# A nanobody against a Bacteroidota acylphosphatase

The target was an acylphosphatase from Bacteroidota, a small enzyme of a family that hydrolyzes acyl phosphates. The site lay on its β-strands and the loops near its C-terminus. All structures and binding outcomes described here came from computation, not measurement.

Target sequence: MQKGLSARISGKVQGVWFRGSTQLKARELGVTGWVKNEPDESVRLQAFGEENALERLLSWCHSGPKHARVEKVDHSYIPHEIHQDFIIVRDL

Starting nanobody: EVQLVESGGGLVQAGGSLRLSCVASGITISDLDMAWYRQPPGNERDWVATIVDSETFYADSVKGRFTVSRDNAKNTLYLQMNSLEPEDTATYYCWDYDHEIWGQGTLVTVSS

Backbone model:
Amino acid sequence: MQKGLSARISGKVQGVWFRGSTQLKARELGVTGWVKNEPDESVRLQAFGEENALERLLSWCHSGPKHARVEKVDHSYIPHEIHQDFIIVRDL
Amino acid sequence: EVQLVESGGGLVQAGGSLRLSCVASGITISDLDMAWYRQPPGNERDWVATIVDSETFYADSVKGRFTVSRDNAKNTLYLQMNSLEPEDTATYYCWDYDHEIWGQGTLVTVSS
Repeated sequence: MQKGLSARISGKVQGVWFRGSTQLKARELGVTGWVKNEPDESVRLQAFGEENALERLLSWCHSGPKHARVEKVDHSYIPHEIHQDFIIVRDL
Repeated sequence: EVQLVESGGGLVQAGGSLRLSCVASGITISDLDMAWYRQPPGNERDWVATIVDSETFYADSVKGRFTVSRDNAKNTLYLQMNSLEPEDTATYYCWDYDHEIWGQGTLVTVSS
């Protein structure tokens, strides 16, 4: 079942390779979408794929990469979209 | 209160062009990641196009024909639709990923 996942990850999550690790994990799971840093120091992602793959990605986001300290993951499910890859959106 | 209002729909001949607008109020669109969706008659909503910062993404069925953009001065998201086909007939909605809200929709009818 194809779905979308919107998540916002709070804590010590910028400057710890969170976006790069998310991209690698998403590609491993066959999940597409994007991840970006937000001005409020959170990390935000929109991910699309099979429901089970999205649940695995969400579970991973609660831990993140080794040097992250994840304090909160807010999430919701959103409409499915068909994307080709999982990309990192650059800061402006 | 954040609101999205779509406009610019109407009846257009196949091969024609139309530009849809989505005006945001209660928030500045430059802070938003946004998309266009469409709902053909009797069908579910389908994704059309997304804009995230300066990155744009398109459904395969509209690539090369549709362009999403925004005008921050007018607080407006646009969808430029060229080379319209009867299968583009739908109610078009704008979507705000951050607040997870929809506009009311604007109807586009493409006649052969």

Residues are numbered sequentially along each chain, without an antibody numbering scheme. At the site, the target's W34, I78, I87 and V89 offered nonpolar surface beside its charged K36, R44 and E81.

A script chose the changes, all in the nanobody. Each candidate was made from the best design so far, the parent, and its changes were carried forward only if it scored above that parent.

## D31→N and F57→Y

D31, in CDR1, had no steady target contact, while F57, in CDR2, lay against the target's H83 and I87. The candidate greatly underperformed in silico and had no reliable pose. The added hydroxyl may have suited that contact poorly, but the two changes were not separated.

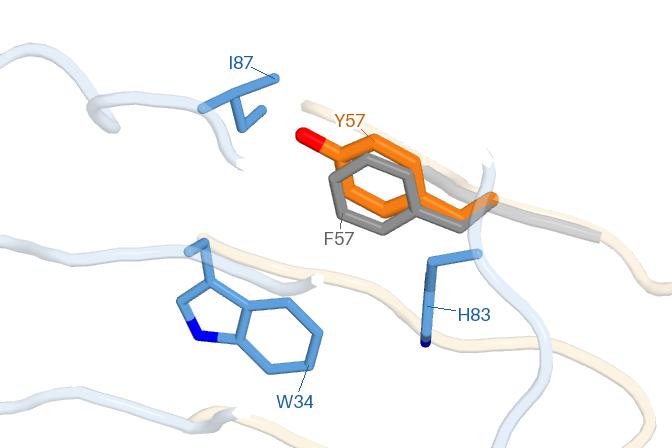
F57→Y overlaid on the parent's pose, with the old side chain gray, the new one orange and target W34, H83 and I87 blue. Here and below, any dashes link polar atoms that lie close in one sampled model; the text counts only contacts that most of the models share.

## Y97→N and D98→E

In CDR3, Y97 touched the target's W34, Q46 and I78, hydrogen-bonded to E81, and bonded to R44 through its backbone. D98 formed a salt bridge with target R44. Predicted binding was sharply reduced, and placement became uncertain. Glutamate kept the charge, making the lost ring the likelier cause.

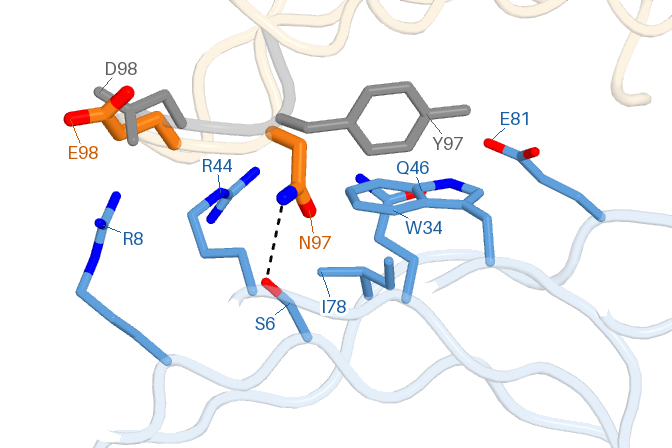
Y97→N and D98→E with target W34, R44, Q46, I78 and E81.

## T50→I

T50, in CDR2, rested on target W34 and hydrogen-bonded to target E81. The candidate scored below the parent. It adopted a different pose, with I50 against target W17. A larger side chain without a hydroxyl may have fitted badly beside the carboxylate.

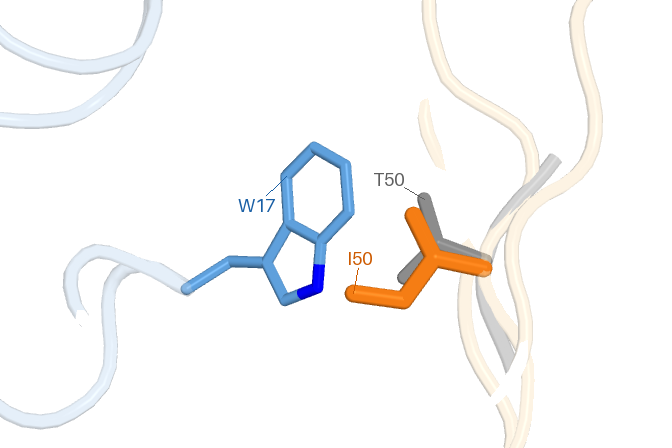
T50→I near target W17, with the parent overlaid on the new pose.

## Y97→N

Here the tyrosine spanning target W34, Q46, I78 and E81 was changed alone. This was computed to be highly unfavorable, and no dependable pose emerged. Losing Y97 was therefore damaging by itself, probably because a short amide could neither cover the nonpolar surface nor reach E81.

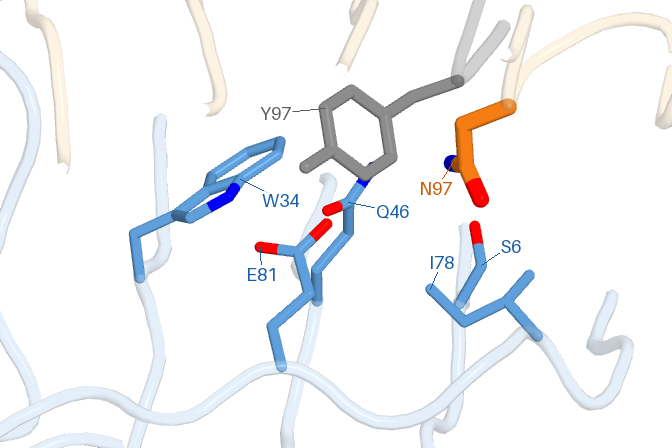
Y97→N with target W34, Q46, I78 and E81.

## D53→N and Y97→F

D53, in CDR2, formed a salt bridge with target K36 and touched V89, while Y97 hydrogen-bonded to target E81. The candidate underperformed in silico. N53 hydrogen-bonded to the target's K36 and R90 backbone and touched V89 and L92. F97 kept most of the packing but lost the E81 bond. The ring apparently preserved the pose, while either lost polar interaction could explain the cost.

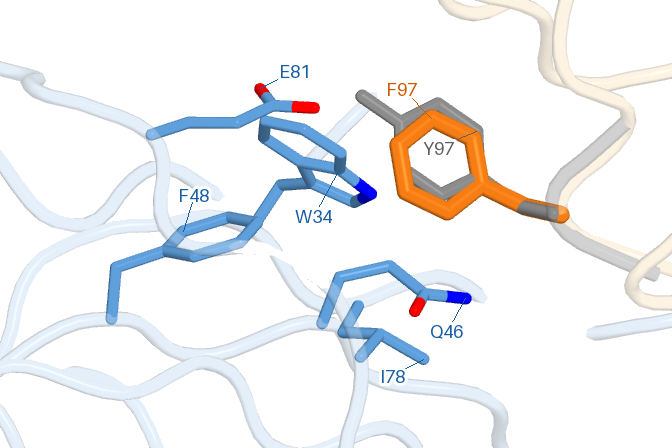
Y97→F with target W34, Q46, F48, I78 and E81.

## V52→S

V52, in CDR2, sat against the target's W34 and V89. With serine, predicted binding was greatly reduced, and the nanobody could not be placed reliably. A small polar group probably left these hydrophobic neighbors poorly covered.

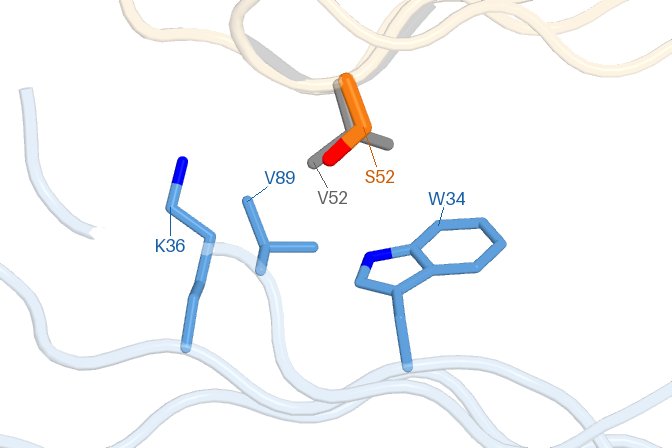
V52→S overlaid on the parent's pose near target W34, K36 and V89.

## F57→R

Arginine replaced the ring lying on target H83 and I87. The candidate scored far below the parent, with no settled pose. A flexible, charged chain was likely a poor substitute on this largely nonpolar patch.

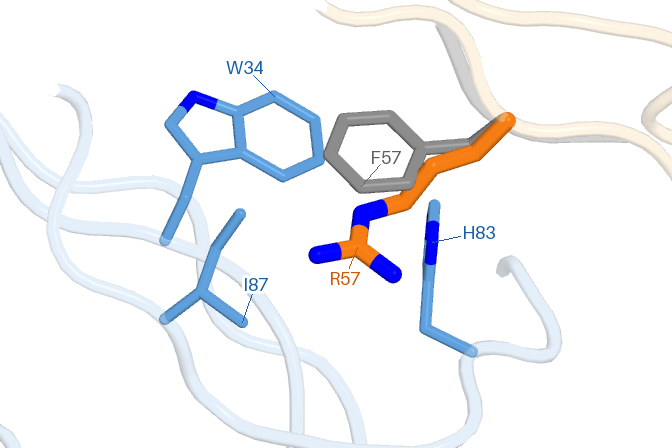
F57→R overlaid on the parent's pose near target W34, H83 and I87.

## D33→G and F57→Y

D33, in CDR1, paired with target K36 but also lay near the like-charged E38. F57 covered target H83 and I87. The combination was computed to be strongly unfavorable and gave no clear pose. Glycine removed a salt bridge along with any repulsion, though the tyrosine could equally have been responsible.

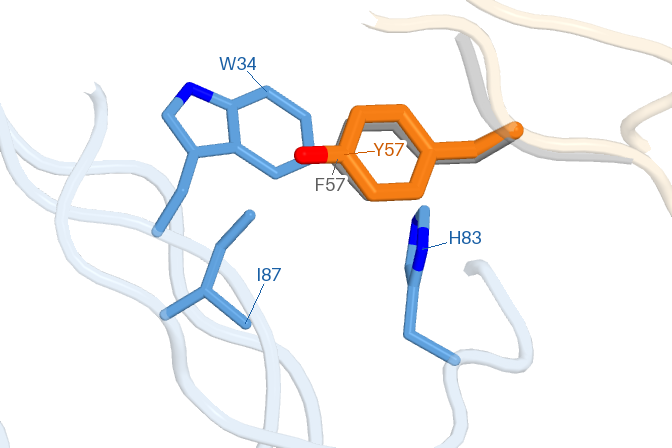
F57→Y overlaid on the parent's pose beside target W34, H83 and I87.

## Y97→L

Leucine replaced the tyrosine that met target W34, Q46, I78 and E81. The candidate underperformed badly in silico, and its position was unresolved. Hydrophobicity alone seemed insufficient, since leucine lacked both the flat ring and the hydroxyl.

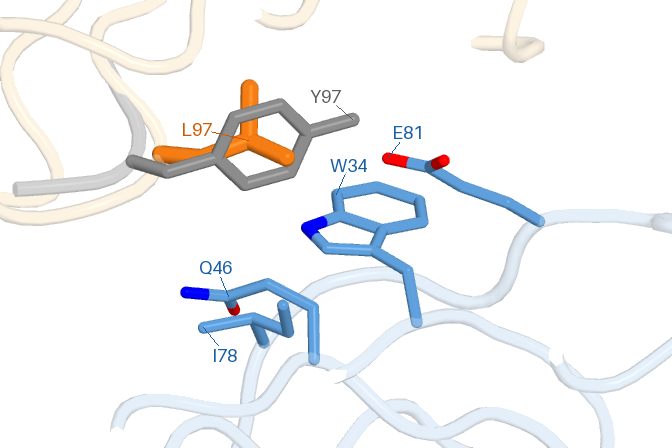
Y97→L overlaid on the parent's pose near target W34, Q46, I78 and E81.

## D33→W and T50→L

D33 supplied a salt bridge to target K36, and T50 contacted target W34 and E81. Predicted binding was much reduced, with no trustworthy pose. Both replacements put nonpolar bulk beside charged residues, so either could have crowded the interface or stranded a charge.

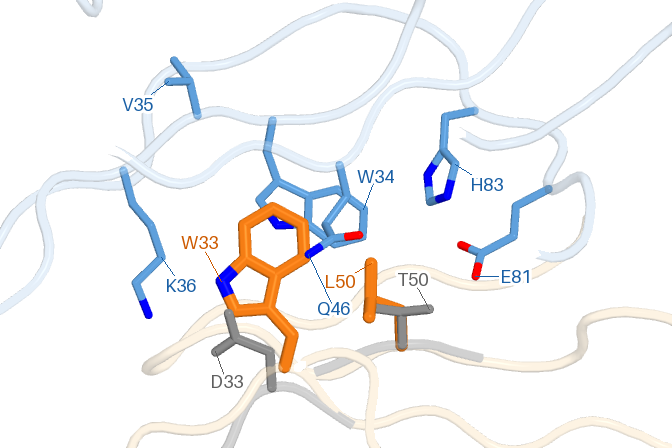
D33→W and T50→L overlaid on the parent's pose near target W34, K36 and E81.

## T50→I and Y97→N

T50 and Y97 each touched target W34 and hydrogen-bonded to target E81. The candidate scored far below the parent and lacked a reliable pose. Each change had been unfavorable alone, and neither appeared to compensate for the other.

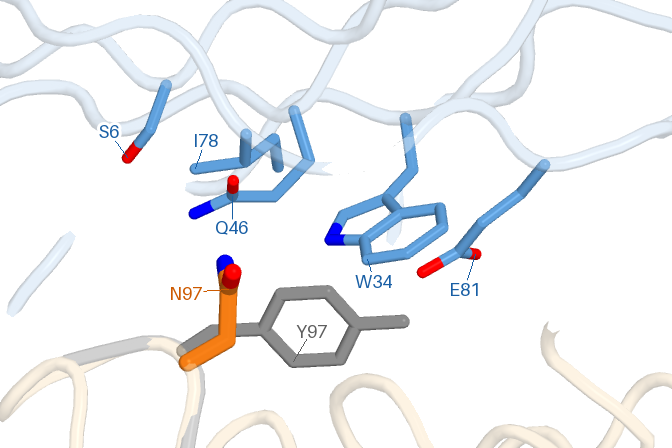
Y97→N overlaid on the parent's pose beside target W34, Q46, I78 and E81.

## Y97→G

Glycine removed the side chain that reached target W34, Q46, I78 and E81. The change was computed to be very unfavorable, leaving the pose undetermined. It presumably opened a gap in the interface and loosened CDR3.

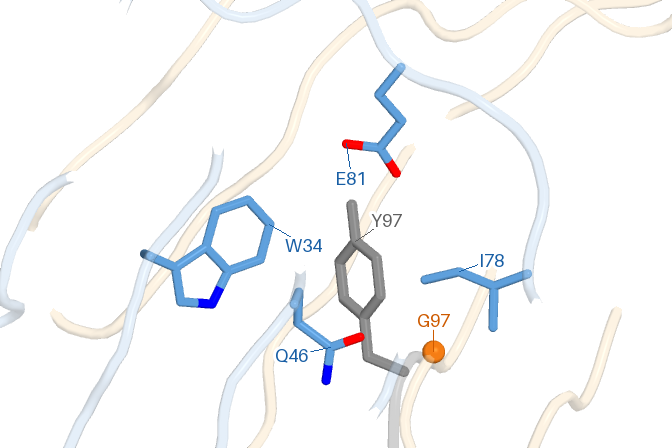
Y97→G overlaid on the parent's pose near target W34, Q46, I78 and E81.

## D31→N and V52→I

D31 made no lasting contact, whereas V52 nestled against target W34 and V89. In silico, the candidate underperformed by a wide margin, and no convincing pose was found. One extra carbon may have overfilled a snug space, although V52→I was not tested alone.

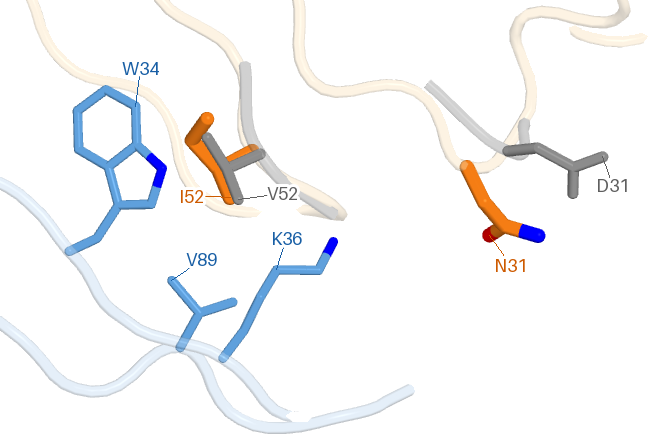
V52→I and D31→N with target W34, K36 and V89.

## Y97→P and E100→R

Y97 lay across target W34, Q46, I78 and E81, while E100, also in CDR3, hydrogen-bonded to target S76. Predicted binding was severely reduced, and placement was unreliable. Proline removed the aromatic ring and constrained the backbone, which probably masked any effect of the charge reversal.

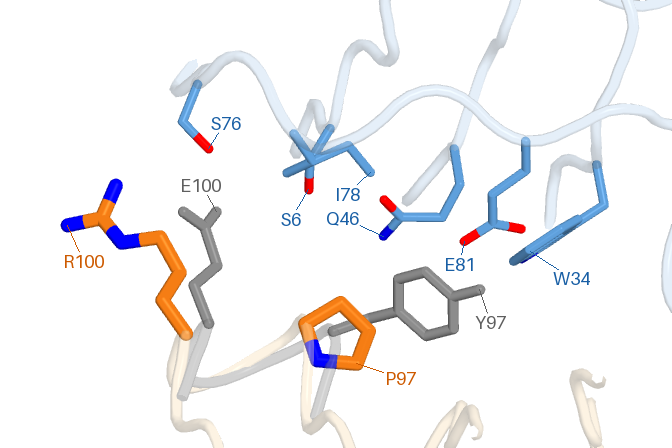
Y97→P and E100→R overlaid on the parent's pose near target W34, S76, I78 and E81.

## L32→A

L32, in CDR1, had no steady contact with the target. The candidate outperformed the parent in silico and took its place. A32 made no steady contact either, so the contacts did not explain the gain. A smaller side chain may have let CDR1 settle differently.

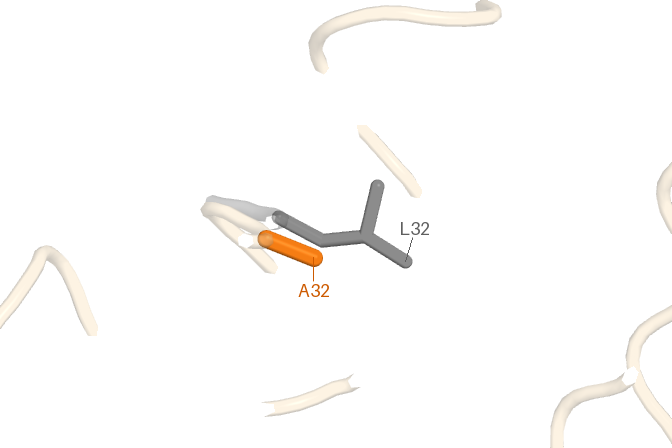
L32→A, with no target residue close enough to be drawn.

## D53→S and Y97→F

In the new parent, D53 still paired with target K36 and touched V89, and Y97 still bonded to target E81. The candidate scored far below it. S53 only grazed K36 and V89, and F97 kept its packing without the hydrogen bond. Nanobody Y37 gained a bond to the backbone of target P79. Serine seemed a poorer stand-in than asparagine at position 53, though the parents differed.

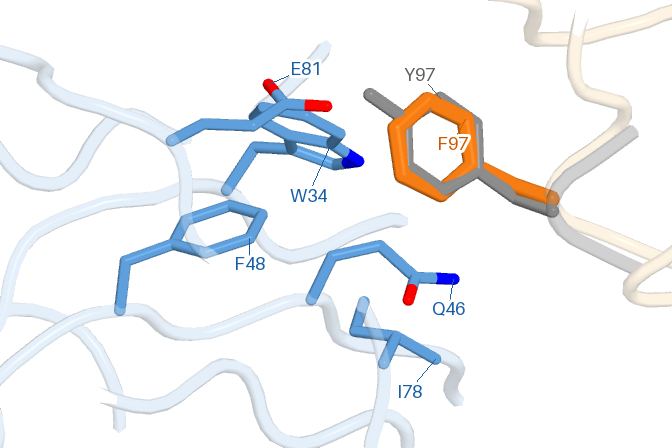
Y97→F among target W34, Q46, F48, I78 and E81.

## V52→T and D53→N

V52 contacted target W34 and V89, and D53 paired with target K36. The changes were computed to be strongly unfavorable, with no dependable pose. N53 had been compatible with a pose earlier, which cast suspicion on threonine's hydroxyl in a hydrophobic contact.

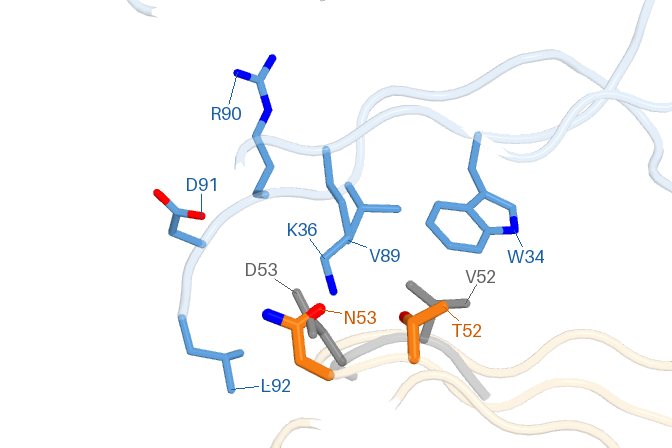
V52→T and D53→N with target W34, K36, V89, R90 and L92.

## F57→Y

This time the ring on target H83 and I87 gained a hydroxyl with no accompanying change. Predicted binding was greatly reduced, and the pose became uncertain. The hydroxyl may have lacked room or a partner, and could have accounted for both earlier results involving Y57.

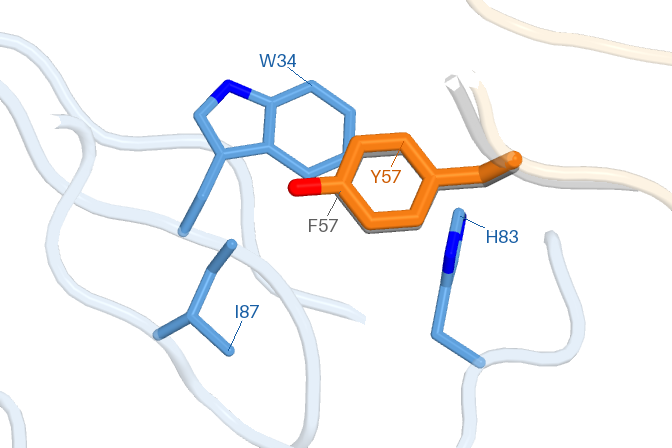
F57→Y overlaid on the parent's pose with target W34, H83 and I87.

## D31→N and S54→F

Neither D31 in CDR1 nor S54 in CDR2 touched the target steadily. Predicted binding was improved, and both changes were kept. F54 reached target L92, nanobody F57 gained contact with target W34, and N31 still made no steady contact. Added hydrophobic packing was the likeliest explanation, although neither change was isolated.

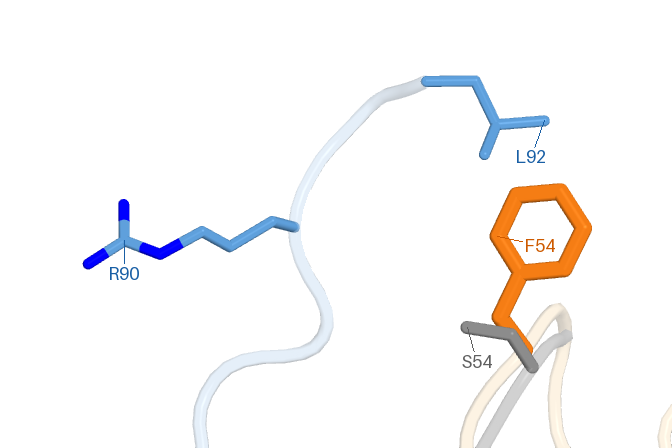
S54→F with target R90 and L92.

## The resulting design

The best design carried D31→N, L32→A and S54→F. It scored far above the starting nanobody, and its interface was predicted with moderate confidence.

Final nanobody: EVQLVESGGGLVQAGGSLRLSCVASGITISNADMAWYRQPPGNERDWVATIVDFETFYADSVKGRFTVSRDNAKNTLYLQMNSLEPEDTATYYCWDYDHEIWGQGTLVTVSS

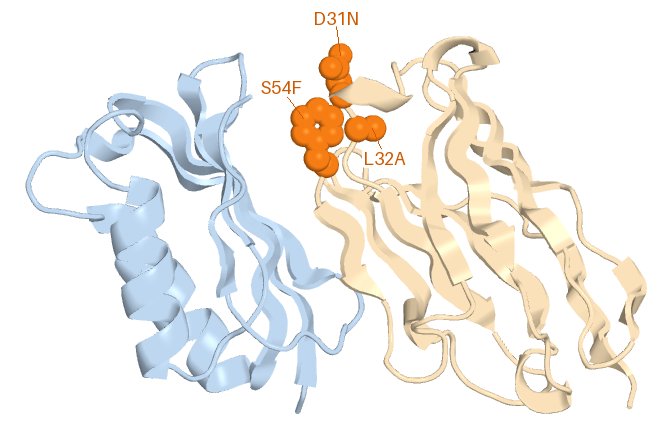
The final complex, with the target pale blue, the nanobody pale orange and the changed side chains as orange spheres.

## What the target wants

The predictions favored close nonpolar packing around target W34, supplied by the nanobody's T50, V52, F57 and Y97. Position 97 preferred an aromatic ring, probably with a hydroxyl for target E81. Position 57 preferred phenylalanine over tyrosine or arginine, position 52 fared best as valine, and position 50 as the small, polar threonine.

Around this core, the favored design kept acidic D33 and D53 facing target K36, and D98 facing target R44, although none was changed alone. The nanobody's Y37, W47, W95 and W102 covered the target stretch from I78 to H83 and were never varied.

The predictions argued against losing the ring at 97, adding polarity at 52 or 57, and adding bulk at 50 or, less certainly, 52. The gains came from positions that initially made no steady contact: a small residue at 32 and, probably, a hydrophobic one at 54 that extended the interface to target L92.